# Substitutions in a minibinder against an alpha/beta hydrolase

The target is an alpha/beta superfamily hydrolase from Pseudomonadota, possibly one domain of a larger protein. Its site spans helices and loops and mixes hydrophobic, polar and charged side chains.

Target sequence: MSGCQRAFFFPSEEHYWDPKEEGVEYEDVFFKSSDGVKLHGWFLPAQGDETFGTIIHLHGNAQNISTHLVSVWWLPKHGFNVFVFDYRGFGHSEGRPDFSGVHKDAHAALETVINDMEKDPETLLVFGQSIGASIAITSLSLWEGEEPAGLVAETPFACYRQITREVLGSFWLTWPFQYPFSWLVTDAYSPIDFIHDLQMPVLLIAAEKDRTTPPHHAESLYEAASPPRHIWHIEGARHGLPMADSRVRKHLLDTFHGWLEGDLDAAEKAPADPWQQDPPRP

Starting 67-residue binder: DDDDNISYDELDFRMVLLLIDLKMAKNNDDDDVTEEDRSRAIMSVIIRMFKLAARYARKLRKDAKNQ

Here is the predicted structure of the unmutated complex.
Amino acid sequence: MSGCQRAFFFPSEEHYWDPKEEGVEYEDVFFKSSDGVKLHGWFLPAQGDETFGTIIHLHGNAQNISTHLVSVWWLPKHGFNVFVFDYRGFGHSEGRPDFSGVHKDAHAALETVINDMEKDPETLLVFGQSIGASIAITSLSLWEGEEPAGLVAETPFACYRQITREVLGSFWLTWPFQYPFSWLVTDAYSPIDFIHDLQMPVLLIAAEKDRTTPPHHAESLYEAASPPRHIWHIEGARHGLPMADSRVRKHLLDTFHGWLEGDLDAAEKAPADPWQQDPPRP
Amino acid sequence: DDDDNISYDELDFRMVLLLIDLKMAKNNDDDDVTEEDRSRAIMSVIIRMFKLAARYARKLRKDAKNQ
Repeated sequence: MSGCQRAFFFPSEEHYWDPKEEGVEYEDVFFKSSDGVKLHGWFLPAQGDETFGTIIHLHGNAQNISTHLVSVWWLPKHGFNVFVFDYRGFGHSEGRPDFSGVHKDAHAALETVINDMEKDPETLLVFGQSIGASIAITSLSLWEGEEPAGLVAETPFACYRQITREVLGSFWLTWPFQYPFSWLVTDAYSPIDFIHDLQMPVLLIAAEKDRTTPPHHAESLYEAASPPRHIWHIEGARHGLPMADSRVRKHLLDTFHGWLEGDLDAAEKAPADPWQQDPPRP
Repeated sequence: DDDDNISYDELDFRMVLLLIDLKMAKNNDDDDVTEEDRSRAIMSVIIRMFKLAARYARKLRKDAKNQ
């Protein structure tokens, strides 16, 4: 049985399962966004004697942090702290989600890790998935504090009007509305307009068979980004599955270590064949 | 009523979330998901999109009336 099936469809205030029942160590963290909205997250401390850094995870449009944890819960045993949090209106976070608000929330997560948890910005890594990747790109481009050591953006959306047209154009019932509705949706936060301002190494991950966020989104973002920048095309992968592959996980760890050691091109070596092994269950 | 206070910023973000949910529901090929389950999920998202569009129309009408 998987508690993750419902996560793909709706924001939710309820956690589907308690990670401690699976042996995952975490601490509840409550913090405030810049406009006073109270947010909730989990801090997963690094296991063992050595801590290499802290990964701040921005989840996609799944329901809350309990359903996205499977993407990152393996990292603490490799010496990384992990901070996962819910944007306003998700999980135990207060408020209602909106574009300006979720970007404030991403900044608040950074400030919490840096100032309240007293982590060195040079040891911070940001990992965003799906819409969380897009929020990470734009929020880090607007970030005026000390820069994290690197950003991983997995299966991002490049342009919100573009995704609106692609989704509405793919259904016969909604096809006539693809252009009128796209003009209503704002591009004010679309990461394609911000990614050139990133001041840290960026790795974009495209899944070859991703029909939710087709690879051209990550490709466009790669072309717009400033060096140091890299892109991995994960052959055969579908949306949400790159992190299920142990070879992808290994290359990601090598990238994190390289960035933390000052190798700005650590992501140059892409995984060769991530689909030789069965993926883990979600 | 929260409808009277909803911003365009919130309406836009919720629409983007629903659009992504719709695409994920359409492309969900999990072995545990039946065609009936998939159809229900798709229809649920479409219904929520129409409800959100109705909220958008009410806000536009209210803003125009207050001119």

The binder's first helix runs from target Arg96 and Phe99, past Val167, to Arg211. All structures and binding outcomes here come from computation, not experiment. Each trial modifies the current lead, initially the starting design.

## Trial 1: L19E and Y56E

Binder Leu19 rests against target Thr164, Val167 and Leu168, and binder Tyr56 against target Leu184. With both changed to glutamate, predicted binding is greatly reduced. No reliable pose emerges, plausibly because charges suit these largely nonpolar patches poorly.

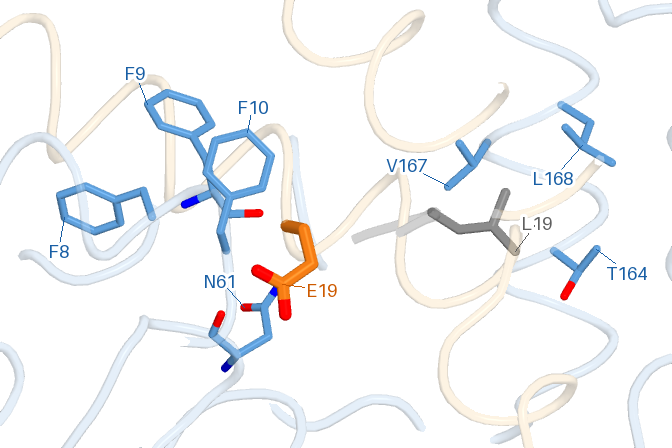
L19E is overlaid on the earlier pose near target Thr164, Val167 and Leu168, with the old side chain gray, the new one orange and target residues blue. Each close-up shows one of several predicted models, with close polar atoms joined by dashes; the text follows the consensus of the predictions, so the two can differ.

## Trial 2: E10D and D21L

Binder Glu10 forms a salt bridge with target Arg96, while binder Asp21 hydrogen-bonds to target Asn61. These substitutions sharply reduce predicted binding and leave the binder's placement uncertain. Aspartate has less reach and leucine's side chain cannot hydrogen-bond, so either could contribute.

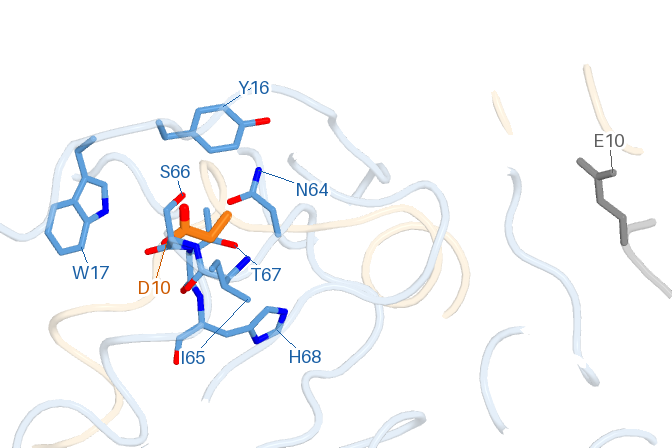
E10D is overlaid on the earlier pose, with target Tyr16, Trp17 and His68 drawn.

## Trial 3: F13V and N27S

Binder Phe13 sits in a target pocket that includes Phe99, Val102, Ile131 and Ile135. Binder Asn27 hydrogen-bonds to the backbone of target Arg211. Shrinking both leaves predicted binding much reduced, with no dependable pose. Valine probably underfills the pocket, though serine may share responsibility.

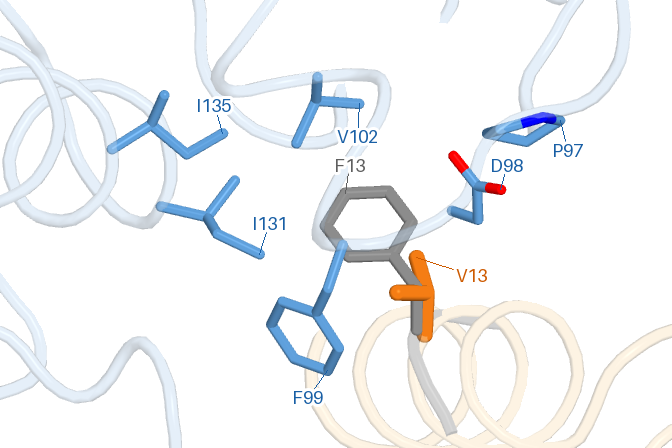
F13V is overlaid on the earlier pose among target Phe99, Val102, Ile131 and Ile135.

## Trial 4: L19Q and A25F

Binder Leu19 covers the patch around target Val167, whereas binder Ala25 has no stable target contact. Predicted binding is greatly reduced. Without a trustworthy pose, the effects of added polarity and added bulk cannot be separated.

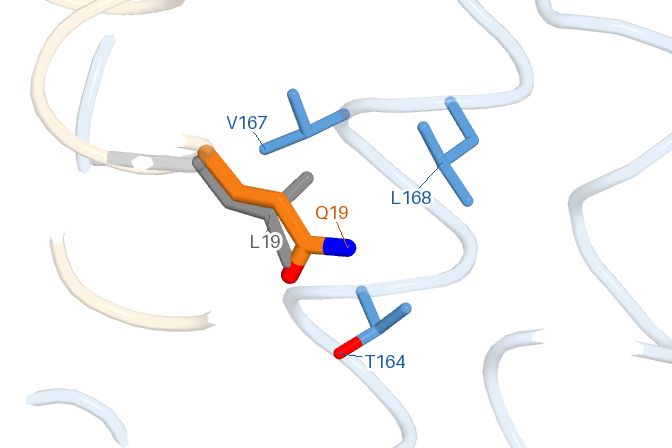
L19Q is overlaid on the earlier pose beside target Thr164, Val167 and Leu168.

## Trial 5: S39M and A53V

Ser39 and Ala53 lie on the binder's second helix, and neither consistently reaches the target. Predicted binding is greatly improved, and this variant becomes the current lead.

Binder Met39 now meets target Phe171, and binder Val53 meets target Phe181. The larger nonpolar side chains likely help bury these aromatic rings, although neither substitution is tested alone. Binder Tyr8 also takes over from Tyr56 against target Leu184.

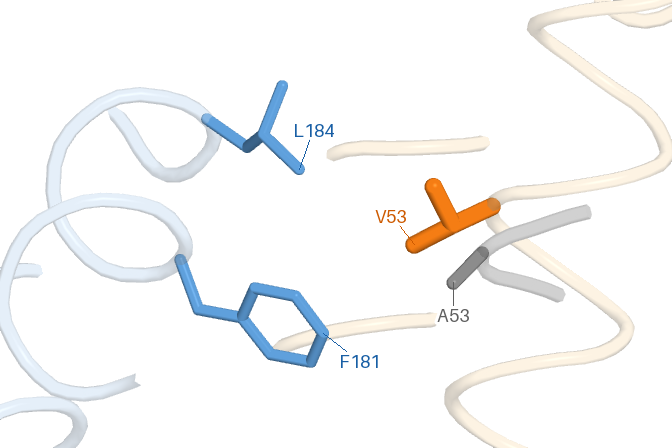
A53V is shown with target Phe181 and Leu184.

## Trial 6: E10W and M43S

Binder Glu10 pairs with target Arg96, and binder Met43 touches target Leu173. Replacing both strongly reduces predicted binding. Binder Trp10 lies against target Arg96 and Pro97 without a salt bridge, while binder Ser43 loses contact. Either loss could explain the drop.

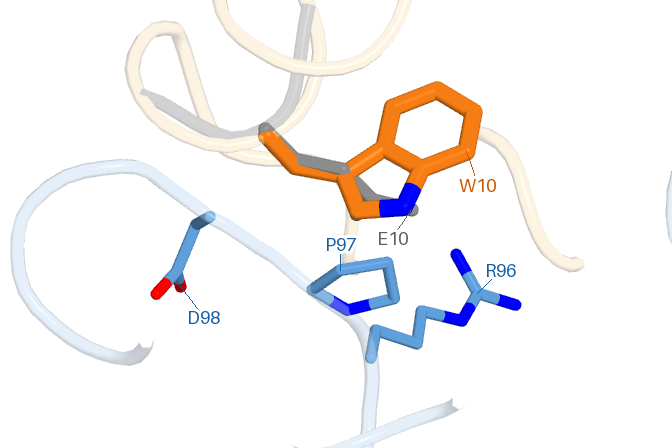
E10W is shown with target Arg96, Pro97 and Asp98.

## Trial 7: D21P and D30A

Binder Asp21 hydrogen-bonds to target Asn61, while Asp30 in the binder's loop has no regular partner. Predicted binding is greatly reduced, and the pose is unresolved. Proline probably disrupts the first helix, since it lacks the backbone NH needed for helical hydrogen bonding.

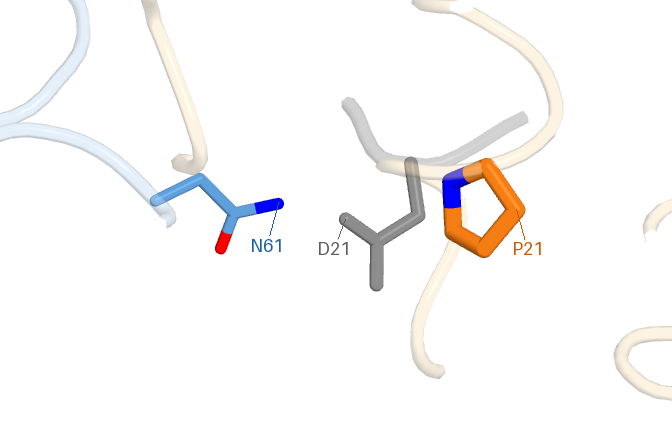
D21P is overlaid on the earlier pose near target Asn61.

## Trial 8: A25L and N27W

Binder Ala25 stays clear of the target, while binder Asn27 hydrogen-bonds with target Arg211. The pair reduces predicted binding. Binder Leu25 finds no partner, and Trp27 still touches target Arg211 but loses the hydrogen bonds, a likely cost. Binder Tyr8 also leaves target Leu184 and Thr186.

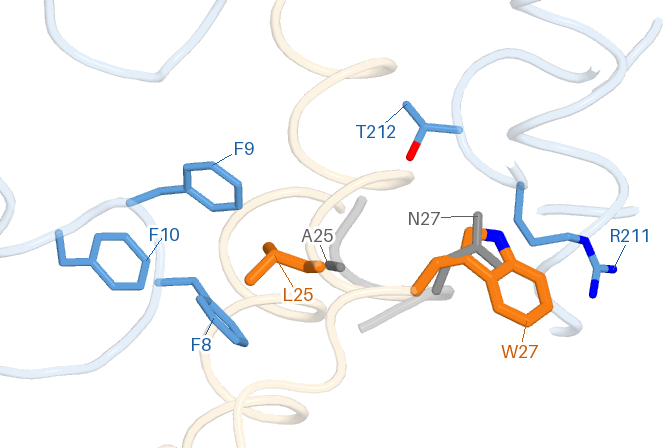
N27W and A25L are shown with target Phe8, Phe9, Phe10, Arg211 and Thr212.

## Trial 9: N27W and M43I

Binder Asn27 engages target Arg211, and binder Met43 reaches target Leu173. Here predicted binding is greatly reduced. Binder Trp27 again lacks the hydrogen bonds, and Ile43 makes no lasting contact. The steeper drop than in trial 8 suggests that methionine's reach matters, consistent with trial 6, though no variant isolates it.

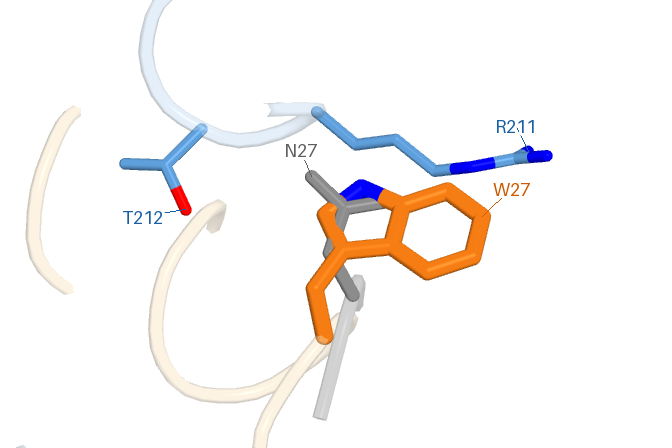
N27W is shown with target Arg211 and Thr212.

## Trial 10: N27H and D29F

Binder Asn27 hydrogen-bonds with target Arg211, and binder Asp29 forms salt bridges with target Arg211 and Arg238. Predicted binding is reduced. Binder His27 merely rests on target Arg211, which binder Phe29 only grazes. These arginines appear to prefer hydrogen bonding and a countercharge to aromatic bulk.

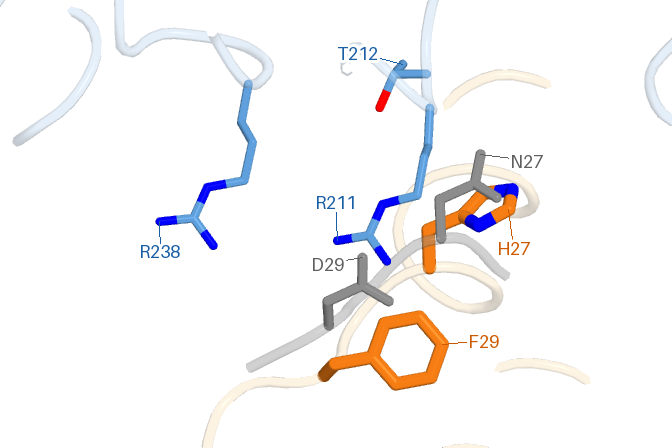
N27H and D29F are shown with target Arg211, Thr212 and Arg238.

## Trial 11: E10D and L19G

Binder Glu10 pairs with target Arg96, and binder Leu19 covers target Thr164, Val167 and Leu168. Predicted binding is sharply reduced, with no reliable placement. Glycine removes packing and may loosen the helix. E10D also features in trial 2's loss, so it may contribute.

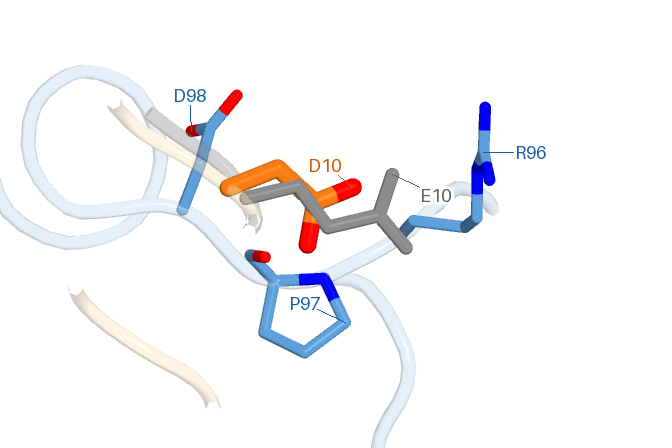
E10D is shown with target Arg96, Pro97 and Asp98.

## Trial 12: D12S and K26I

Binder Asp12 touches target Phe99 and Val185 and hydrogen-bonds to Thr186. Binder Lys26 lies on target Phe171 and hydrogen-bonds to Ser170 and the Val167 backbone. Predicted binding is improved, making this the current lead.

Binder Ser12 keeps the packing and the bond to the target's Thr186 backbone, while binder Ile26 retains only target Phe171. Removing charges beside hydrophobic surfaces may make burial easier, though the credit cannot be divided. Binder Leu11 and Val16 also gain contact with target Leu184 and Ile131, respectively.

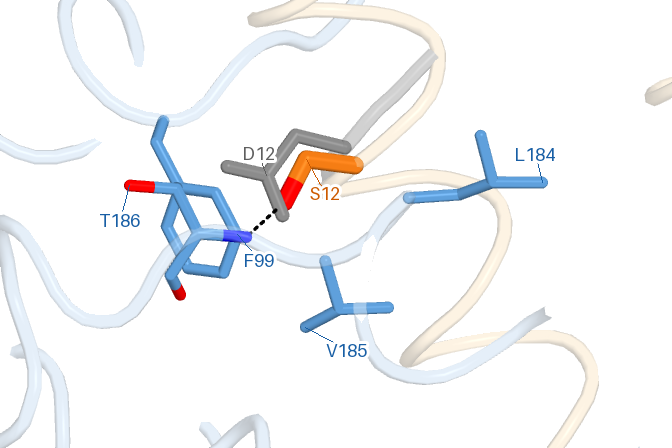
D12S is shown with target Phe99, Leu184, Val185 and Thr186.

## Trial 13: E10H and L19Q

These substitutions replace binder Glu10, paired with target Arg96, and binder Leu19, beside target Val167. Predicted binding is essentially unchanged, and the current lead stays.

Binder His10 touches target Arg96 and hydrogen-bonds to the Pro97 backbone, perhaps offsetting the lost salt bridge. Binder Gln19 fits against target Ile163, Thr164 and Val167. Glutamine is tolerated here, so trial 4's loss may reflect A25F or the different background.

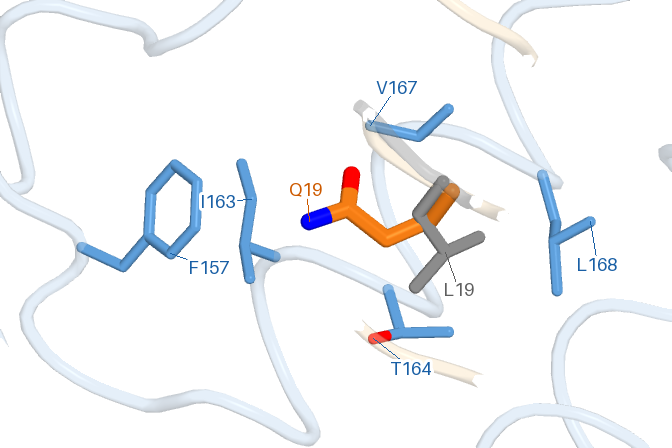
L19Q is shown with target Ile163, Thr164, Val167 and Leu168.

## Trial 14: V16E and I20V

Binder Val16 nestles among target Phe99, Ile131, Phe157 and Tyr160, and binder Ile20 also touches target Ile131 and Phe157. Predicted binding is greatly reduced. Binder Glu16 gains a hydrogen bond to target Thr164, but both positions lose target Ile131. Burying a charge while thinning the hydrophobic packing probably outweighs that bond.

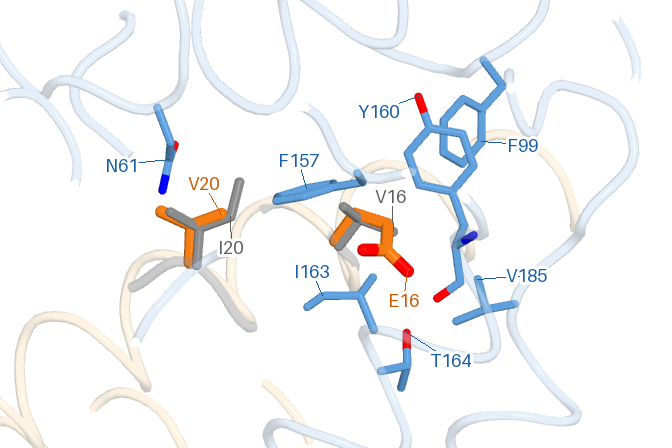
V16E and I20V are shown with target Asn61, Phe99, Phe157, Tyr160 and Thr164.

## Trial 15: K23G and S44A

Binder Lys23 contacts target Val167, Arg211 and Thr212 and hydrogen-bonds to Ser170. Binder Ser44 has no persistent target contact. Predicted binding is about unchanged, so neither substitution is kept. Binder Gly23 only brushes the target and Ala44 remains apart, suggesting that the lysine adds little or that helix-favoring alanine compensates.

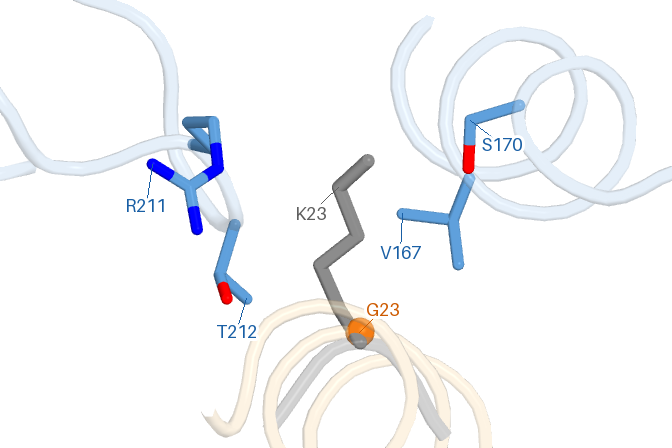
K23G is shown with target Val167, Ser170, Arg211 and Thr212.

## Trial 16: L19I and L22F

Binder Leu19 touches target Thr164, Val167 and Leu168, while binder Leu22 meets only target Val167. The pair leaves predicted binding roughly unchanged and is not carried forward. Binder Ile19 keeps the same partners, and Phe22 adds target Leu168, Phe171 and Thr174. The contacts do not explain the lack of gain.

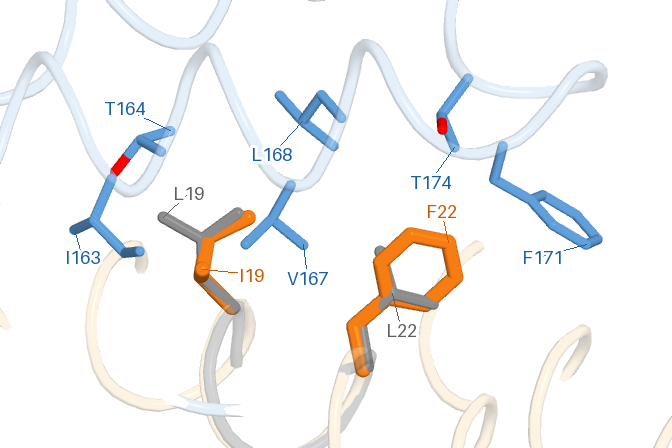
L19I and L22F are shown with target Thr164, Val167, Leu168, Phe171 and Thr174.

## The overall best design

The trial 12 variant ranks best, carrying D12S, K26I, S39M and A53V. Its predicted binding is greatly improved over the start, and its interface is modelled with confidence.

Final sequence: DDDDNISYDELSFRMVLLLIDLKMAINNDDDDVTEEDRMRAIMSVIIRMFKLVARYARKLRKDAKNQ

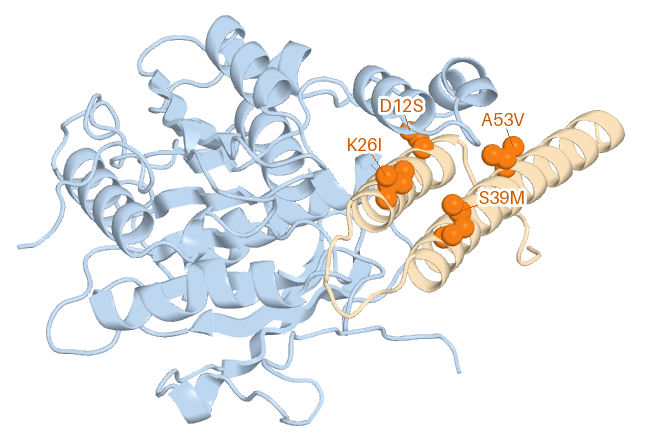
The final complex shows the target in pale blue and the binder in pale orange, with side chains that differ from the start as orange spheres.

## What this target wants from a binder

Because substitutions come in pairs, single-position preferences are inferences. The predictions favor an unbroken first helix with a hydrophobic center: binder Phe13, Val16 and Ile20 against the surface formed by target Phe99, Ile131 and Phe157. They also favor nonpolar reach from the second helix, with binder Met39, Met43 and Val53 meeting target Phe171, Leu173 and Phe181, respectively. Uncharged Ser12 and Ile26 together suit the binder's first helix.

At the edges, the predictions favor polar partners: binder Asn27 and Asp29 for target Arg211, the aspartate also for Arg238, and binder Glu10 for target Arg96. Binder Asp9 hydrogen-bonds to target Ser100 but is untested. In the best design, binder position 19 tolerates isoleucine alongside Phe22, or glutamine alongside His10.

The predictions disfavor acidic residues at binder positions 16 and 19, glycine at 19, proline at 21, aspartate at 10, shorter side chains at 13 and 43, and aromatic rings at 27 and 29.